# Reading an antibody interface with a MarR-family regulator

A leucine on one of the target's helices offers a hydrophobic side chain in a site that also presents lysine, arginine and glutamate. The target is a MarR-family DNA-binding transcriptional regulator from Brevundimonas, and the binder is an antibody Fv. Every structure and binding effect here comes from computation, not experiment.

Target sequence: MAYDATTGAAPRRSRRRNALLEALELFRAADPNVRLSTVLAFLYLCENEGFCISELAAASGMTLATASRASRSLIAPGAPGALAPALGLAELRPLGKVRALHLSPAGRDLRDRLDATIVQATTII

Starting antibody: VH: DVQLQESGPGLVKPSQSLSLTCSVTGYSITSPNFLNWIRQFPGNKLEWMGYIIYNGGTQYNPSLKNRVSITRDTSKNQFFLKLNSVTAEDTARYYCTRMMEGLDYWGQGTLVTVSA VL: DIVMTQSQKFMSTSVGDRVSITCKASQNVDDLLAWYQQKPGQSPKLLIYSASDRYTGVPDRFTGSGSGTDFTLTINNMKSEDLADYFCQQMSGNVFTFGAGTKLELK

A model of the two together, with the target as the first chain:
């Protein structure tokens, strides 16, 4: 797909991928085998920092087991309860009676890159 | 403080339907969580009957074979249990509960006896 | 359904003892396991969630351990107020299931 230099506009078949593909490539760069549940858990967390794992499950429609595995694969390697690949995109912090999920610095960077991709997209698909 | 309180008839005849109300205070049932019905039989066996989540989605114990439904009224902050075609084997103490990381709030439970 | 087995229905103990109550799941439940205490005439109370995390207000003498299929609730320095029924519960499957319970009794 080549850039159309004759108009000076972004080409209809630009070298940039569509917003959805570019977003999925960002996740694939973090983990080549990322599960859809992990992607969704991260995205729900972006809108709902401070949720515990059960709140994330309820909001996303995942089972508690799926949300737990997804959330634990998002926290840092070596953190209590971390599950490989342990991407380091989230943190579990104490919050009263439960532990709450928050974006890590790396997770916030990924959120910002995803947001930039969508805002600047020429197409979604 | 979060409180859950069961209410409903304590005596139900066989083949009729059992209907219970859980009234929730100190917490909105539209918040993301799992709101459950649990029953405890004579002899202390605990059985999960099902839950309703914040968007109205439900999951039921298949052992209840479509006899169970859980509904809610968000304007009253209440959720409900209906169990159809009851028998003496449905005699139990019925609890409504909230689940976060575990079942952290329980009502006091209401005894329902199924007897002719 | 995931079957939760508490192999001992009754356990005799004395004040001051270390008591271990076991729970075995019929398949892997990760750490999605909770422990409850129930005294006569009362509702169950959450003690441990996520296999090892103490609920707020639960004394330090209660500890949970294990993951996967084998779980243990340990009471250090058993006190008379700890005489109760104890239940494990898994939240990994689509159907939440409980163990049959273990009753602690005095010797």
């Amino acid at each position: 797909m080549a850039y159309d230099a004759t108009t000076g506009a972004a080409p209809r078949r630009s070298r940039r991928r569509n917003a959805l593909l570019e977003a999925l490539e960002l996740f694939r760069a973090a983990d080549p085998n990322v599960r859809l549940s992990t992607v969704l858990a991260f995205l729900y967390l972006c809108e709902n920092e401070g949720f515990c794992i059960s709140e994330l499950a309820a909001a996303s429609g995942m089972t508690l087991a799926t949300a737990s595995r997804a959330s634990r694969s998002l926290i840092a390697p070596g953190a209590p309860g971390a599950l490989a690949p342990a991407l380091g995109l989230a943190e579990l912090r104490p919050l009263g009676k439960v532990r709450a999920l928050h974006l890590s610095p790396a997770g916030r960077d990924l959120r910002d890159r995803l947001d930039a991709t969508i805002v600047q997209a020429t197409t979604i698909i | 403080d979060v409180q859950l309180q069961e209410s409903g008839p304590g005596l139900v005849k066989p083949s009729q339907s059992l209907s219970l109300t859980c009234s929730v205070t100190g917490y909105s049932i539209t918040s993301p969580n799992f709101l459950n019905w649990i029953r405890q039989f004579p002899g202390n066996k605990l059985e999960w009957m099902g839950y309703i989540i914040y968007n109205g989605g439900t999951q039921y114990n298949p052992s209840l074979k479509n006899r169970v439904s859980i509904t809610r009224d968000t304007s009253k902050n209440q959720f409900f249990l209906k169990l159809n075609s009851v028998t003496a084997e449905d005699t139990a103490r019925y609890y409504c509960t909230r689940m976060m990381e575990g079942l952290d709030y329980w009502g006091q439970g209401t005894l329902v006896t199924v007897s002719a | 359904d995931i079957v939760m087995t508490q192999s001992q229905k009754f356990m005799s103990t004395s004040v001051g003892d270390r008591v271990s109550i076991t729970c075995k799941a019929s398949q892997n439940v990760d750490d999605l396991l909770a422990w409850y205490q129930q005294k006569p005439g009362q509702s169950p109370k959450l003690l441990i969630y996520s296999a090892s995390d103490r609920y707020t207000g639960v004394p330090d003498r209660f500890t949970g351990s294990g993951s996967g299929t084998d779980f243990t609730l340990t009471i250090n320095n058993m006190k008379s107020e700890d005489l109760a029924d104890y239940f494990c519960q898994q939240m990994s499957g689509n159907v939440f299931t409980f163990g049959a319970g273990t009753k602690l009794e005095l010797k």

Antibody residues carry H: or L: for the heavy or light chain and are numbered sequentially along each; target residues have no prefix. Each mutant is built on and compared with the reference, the best design so far.

## H:F34E

H:Phe34, in CDR-H1, rests against Ser54, Ala57 and Ala58 on a target helix. What happens when glutamate takes its place?

The mutant is a far poorer predicted binder, with no reliable pose. A charge probably sits badly against this largely nonpolar patch.

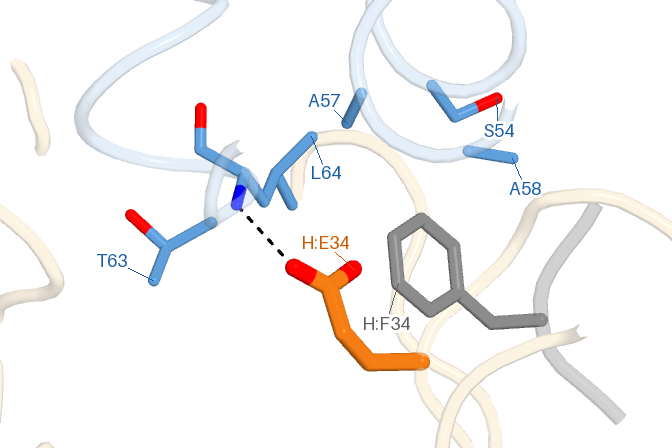
H:F34E near Ser54, Ala57, Ala58 and Leu64, with the old side chain gray, the new one orange and target residues blue. The close-ups each come from a single predicted structure, whose polar contacts are dashed; the text counts only contacts that most of the models share.

## H:Y105K + L:L32S + L:Y55I

H:Tyr105 and L:Tyr55 hydrogen-bond to Lys97, while L:Leu32 covers Leu64, Ala65 and Ser68. How does replacing all three play out?

Binding is predicted to be much weaker, and the placement becomes uncertain. Lost hydrophobic surface or a lysine facing Lys97 could be responsible, but the effects cannot be separated.

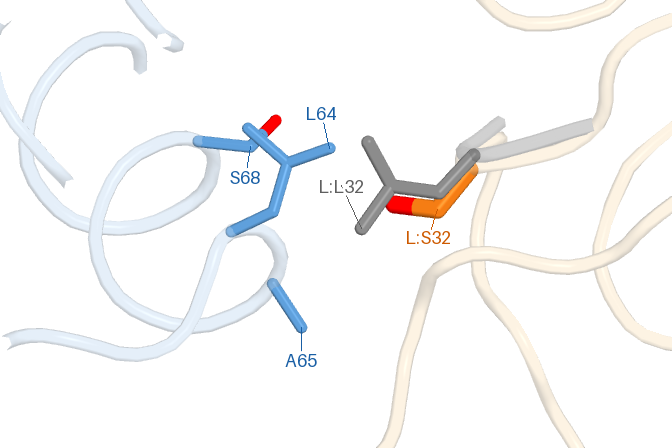
L:L32S with Leu64, Ala65 and Ser68.

## H:M100Y

In CDR-H3, H:Met100 touches Glu55 and hydrogen-bonds through its backbone to Ser54. How does tyrosine compare?

It underperforms in silico. The tyrosine adds contacts with Cys52 and Val98 and a hydrogen bond to Glu55, while H:Met99 gains Leu64 and H:Phe34 loses Ser54. These mostly added contacts do not explain the decline.

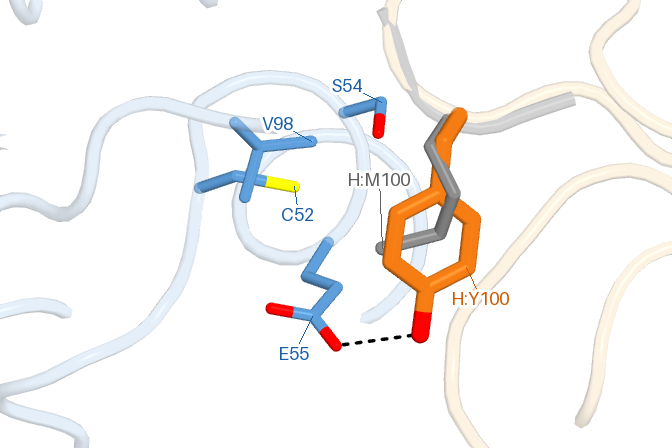
H:M100Y with Cys52, Ser54, Glu55 and Val98.

## H:P32A

H:Pro32 in CDR-H1 lies against Phe51, Glu55 and Ala59. What does alanine do here?

This mutant is predicted to bind more weakly. Alanine keeps Phe51 and Glu55 but misses Ala59, and the loop may also need proline's rigidity.

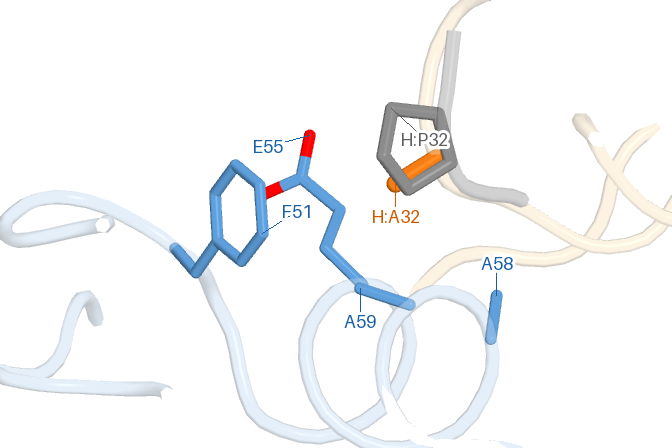
H:P32A with Phe51, Glu55, Ala58 and Ala59.

## H:M99L

H:Met99 in CDR-H3 only grazes Ser54 and Leu64. What follows from a branched side chain of similar size?

The mutant is a better predicted binder and becomes the reference. H:Leu99 settles against Leu64, joined by H:Phe34 and L:Phe96. A fuller hydrophobic enclosure apparently outweighs the loss of two light-chain hydrogen bonds to Lys97 and of H:Phe34's contact with Ser54.

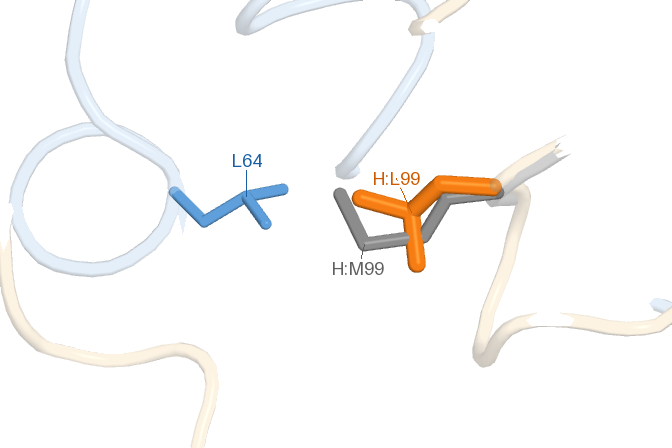
H:M99L with Leu64.

## H:F34E with H:Leu99

H:Phe34 now touches Ala57, Ala58 and Leu64. How does glutamate fare in this setting?

It underperforms badly in silico, again without a dependable pose. Burying a carboxylate beside these nonpolar residues is probably costly.

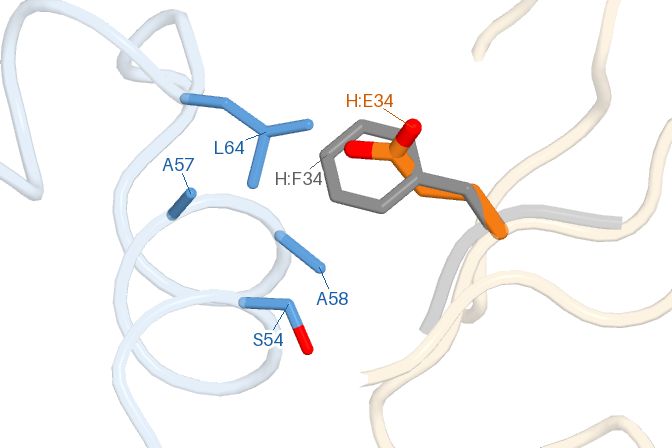
H:F34E laid onto the reference's pose, with Ser54, Ala57, Ala58 and Leu64.

## H:P32A with H:Leu99

H:Pro32 still meets Phe51, Glu55 and Ala59. What is alanine's effect now?

The result is a poorer predicted binder. All three contacts survive, so they cannot explain it; loop rigidity would fit both alanine mutants.

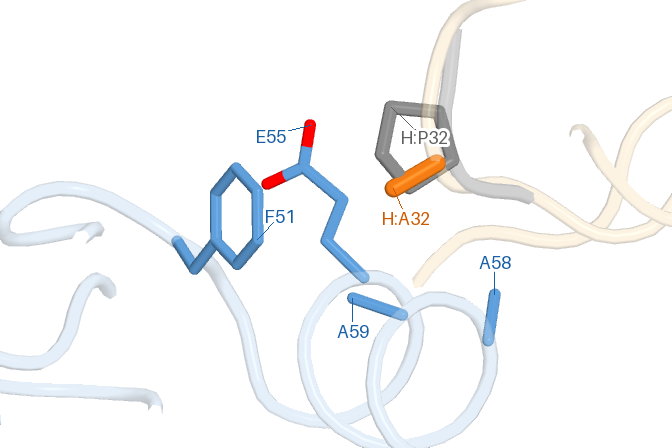
H:P32A with Phe51, Glu55, Ala58 and Ala59.

## H:M100Y with H:Leu99

H:Met100 retains its contact with Glu55 and its backbone bond to Ser54. What does tyrosine do with leucine next door?

This time it outperforms in silico, and the mutant becomes the reference. The ring spans Cys52, Glu55 and Val98, while H:Glu101 gains contacts with Cys52 and Ile53, including a hydrogen bond to the Ile53 backbone. H:Leu99 may seat the loop so that a ring fits: a substitution's value can depend on its neighbors.

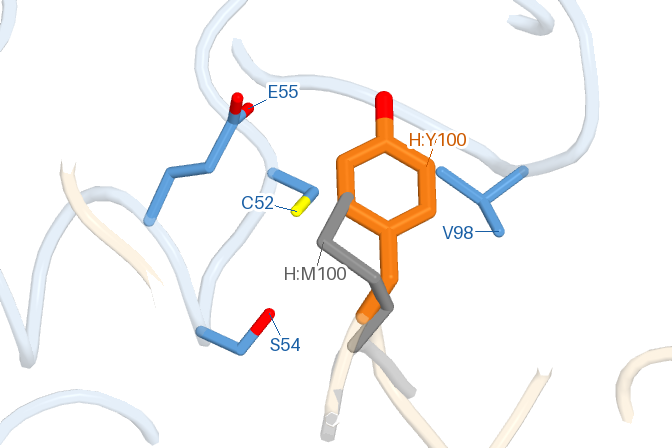
H:M100Y with Cys52, Ser54, Glu55 and Val98.

## H:P32A + H:Y54N + H:Y100G

H:Pro32 contacts Phe51 and Ala59, and H:Tyr54 in CDR-H2 covers Ala58 and Ala59, bonding to the latter's backbone. H:Tyr100 spans Cys52, Glu55 and Val98. What if all three shrink?

Predicted binding weakens. Alanine stays in contact, but asparagine hardly reaches the helix and glycine offers only a backbone bond to Ser54. H:Phe34 and H:Leu99 both leave Leu64. Lost packing is a likely cause, though each substitution's share is unknown.

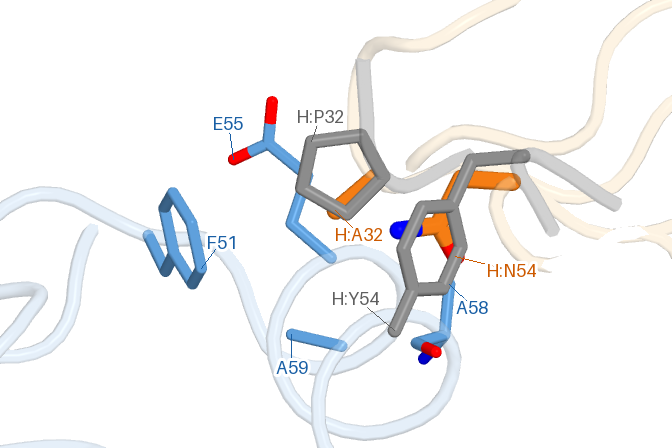
H:P32A and H:Y54N with Phe51, Glu55, Ala58 and Ala59.

## L:L32Y

L:Leu32 in CDR-L1 sits against Leu64, Ala65 and Ser68. How does a larger, aromatic residue do?

The mutant is predicted to bind far more weakly, and no convincing pose emerges. The space against this helix may be too tight for tyrosine.

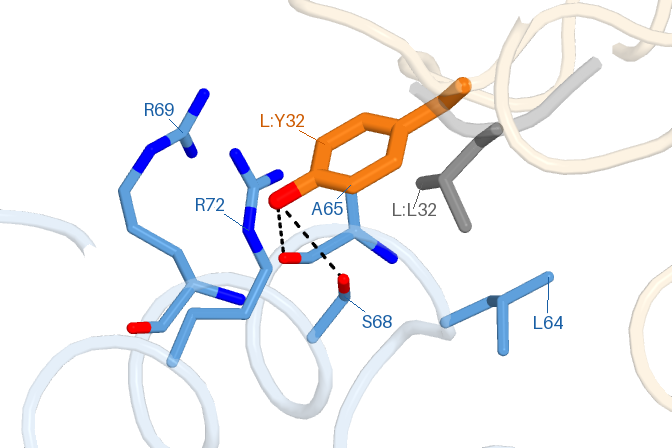
L:L32Y with Leu64, Ala65, Ser68, Arg69 and Arg72.

## H:S31R + H:Y100H + L:T56S

H:Ser31 makes no lasting target contact, and H:Tyr100 spans Cys52, Glu55 and Val98. L:Thr56 in CDR-L2 touches Lys97 and shares a backbone hydrogen bond with it. What do these substitutions do together?

They give a better predicted binder, and all three pass into the reference. Histidine and serine keep their predecessors' contacts, and arginine finds no steady partner. The contacts leave the gain unexplained, and no single substitution can take credit.

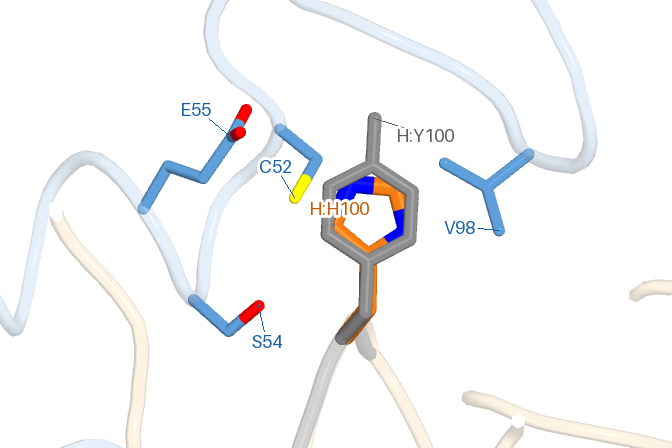
H:Y100H with Cys52, Ser54, Glu55 and Val98.

## H:H100N

H:His100 lies against Cys52, Glu55 and Val98. How does asparagine, also polar but smaller, compare?

It underperforms by a wide margin in silico. Asparagine only brushes Cys52, Ser54, Leu64 and Val98, suggesting that polarity cannot replace the ring's surface.

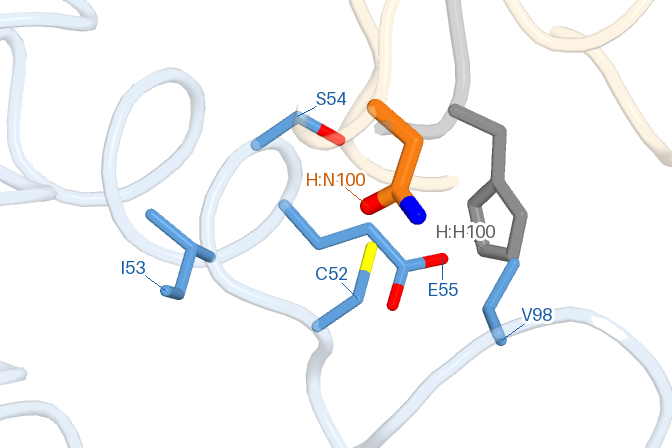
H:H100N with Cys52, Ile53, Ser54, Glu55 and Val98.

## H:Y105P

H:Tyr105 in CDR-H3 now just skims Lys97. What does proline change?

Predicted binding stays about the same, and the reference stands. Proline makes no lasting contact, consistent with a peripheral position. H:His100 also loses Cys52 and Glu55, so those contacts alone may not account for its value.

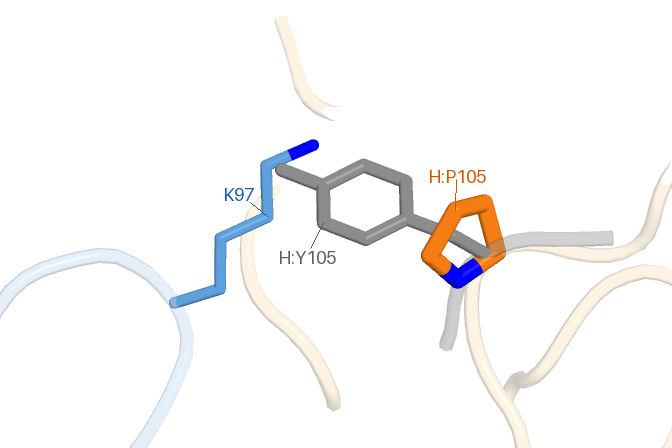
H:Y105P with Lys97.

## H:F34T + L:Y55E + L:M91Y

H:Phe34 covers Ala57, Ala58 and Leu64, L:Tyr55 touches Lys97 and Val98, and L:Met91 in CDR-L3 meets Leu64. What comes of changing them together?

The mutant is a much poorer predicted binder and lacks a trustworthy pose. Two substitutions alter the enclosure around Leu64, a plausible cause, but none is tested alone.

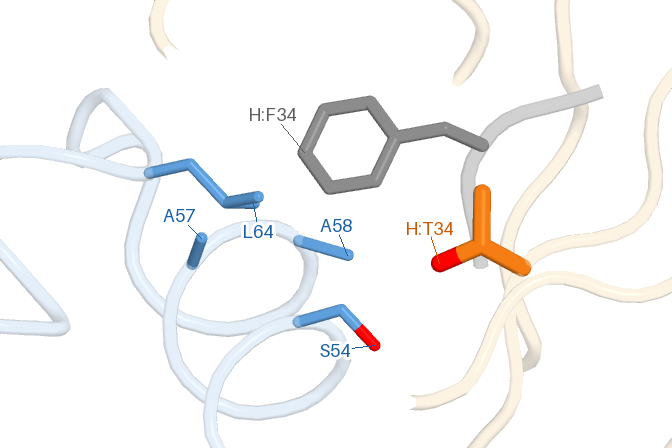
H:F34T with Ser54, Ala57, Ala58 and Leu64.

## H:E101Y

H:Glu101 in CDR-H3 touches Cys52, Ile53 and Val98. It hydrogen-bonds to the Ile53 backbone and makes several such bonds with Ser54. How does tyrosine behave here?

Much weaker binding is predicted. Tyrosine keeps the packing and bonds to the Arg99 backbone, but the bonds to Ile53 and Ser54 vanish, and L:Tyr49 loses Val98 and Arg99. Those two bonded residues begin a helix, where free backbone NH groups welcome a carboxylate, so glutamate probably acts as a cap.

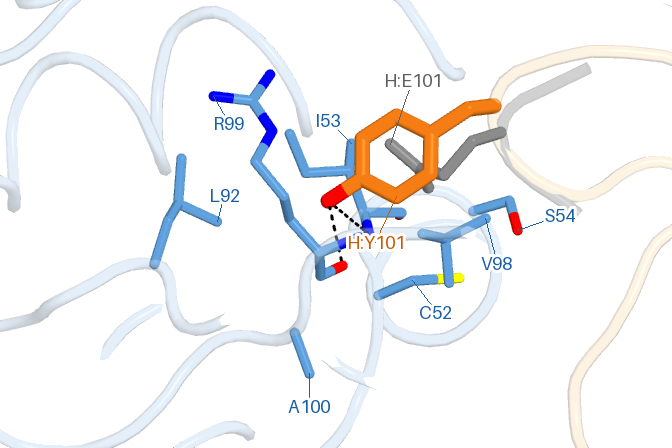
H:E101Y with Cys52, Ile53, Ser54, Val98 and Arg99.

## H:H100K

H:His100 borders Cys52, Val98 and the acidic Glu55. What does a positive charge bring?

The mutant underperforms in silico. Lysine forms a salt bridge with Glu55 and keeps Cys52 and Val98, but H:Glu101 loses its packing on Ile53 and one bond to Ser54. The ion pair apparently fails to compensate for disturbing that neighbor.

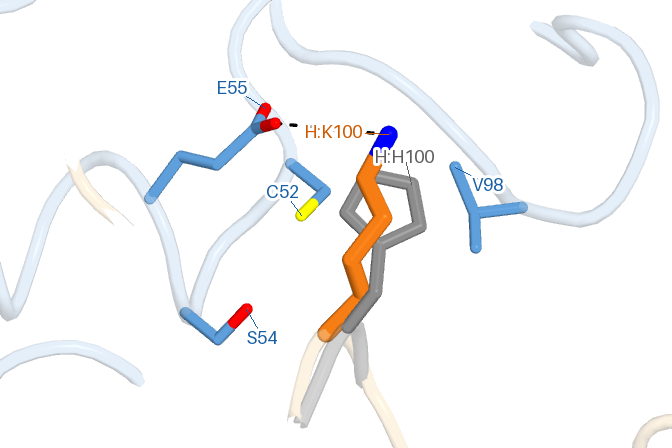
H:H100K with Cys52, Ser54, Glu55 and Val98.

## H:H100M

Methionine is the original residue where H:His100 meets Cys52, Glu55 and Val98. What happens when it returns?

The mutant is predicted to bind far more weakly. Methionine touches Glu55 and bonds through its backbone to Ser54 but misses Cys52 and Val98, while H:Glu101 loses its packing on Ile53 and two bonds to Ser54. With H:Leu99 present, a ring seems to support this loop better than a flexible chain.

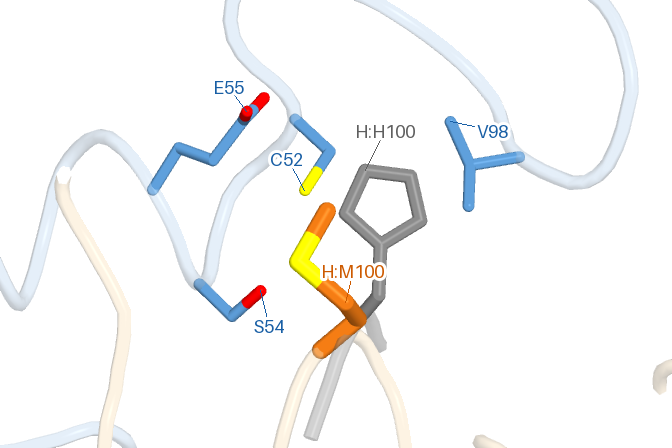
H:H100M with Cys52, Ser54, Glu55 and Val98.

## The resulting design

The best design carries H:S31R + H:M99L + H:M100H + L:T56S. It is a far better predicted binder than the start, with a confidently modelled interface.

Its sequence: VH: DVQLQESGPGLVKPSQSLSLTCSVTGYSITRPNFLNWIRQFPGNKLEWMGYIIYNGGTQYNPSLKNRVSITRDTSKNQFFLKLNSVTAEDTARYYCTRLHEGLDYWGQGTLVTVSA VL: DIVMTQSQKFMSTSVGDRVSITCKASQNVDDLLAWYQQKPGQSPKLLIYSASDRYSGVPDRFTGSGSGTDFTLTINNMKSEDLADYFCQQMSGNVFTFGAGTKLELK

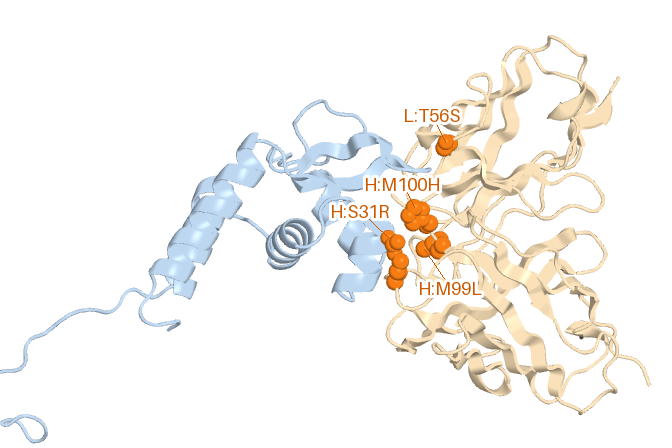
The whole complex, with the target pale blue, the binder pale orange and side chains that differ from the start as orange spheres.

## What the target wants

The predictions favor a close hydrophobic enclosure of Leu64 by H:Phe34, H:Leu99, L:Met91 and L:Phe96, with L:Leu32 against the same helix. At the start of the Ile53 helix they favor the hydrogen-bonding carboxylate of H:Glu101. Beside it, H:100 does best with a ring, histidine or tyrosine, provided H:Leu99 is present. Proline is preferred to alanine at H:32.

Around this core, H:Tyr54 covers Ala58 and Ala59, L:Asp30 and L:Asp31 pair with Arg69 and Arg72, and L:Tyr49, L:Tyr55 and L:Ser56 hold the stretch from Lys97 to Arg99. These contacts are modelled but not tested individually, while H:105 appears tolerant.

The predictions argue against a negative charge at H:34, aromatic bulk at L:32 or H:101, and small or flexible residues at H:100. An added salt bridge or extra packing is a poor trade when it disturbs H:Glu101's hydrogen bonds.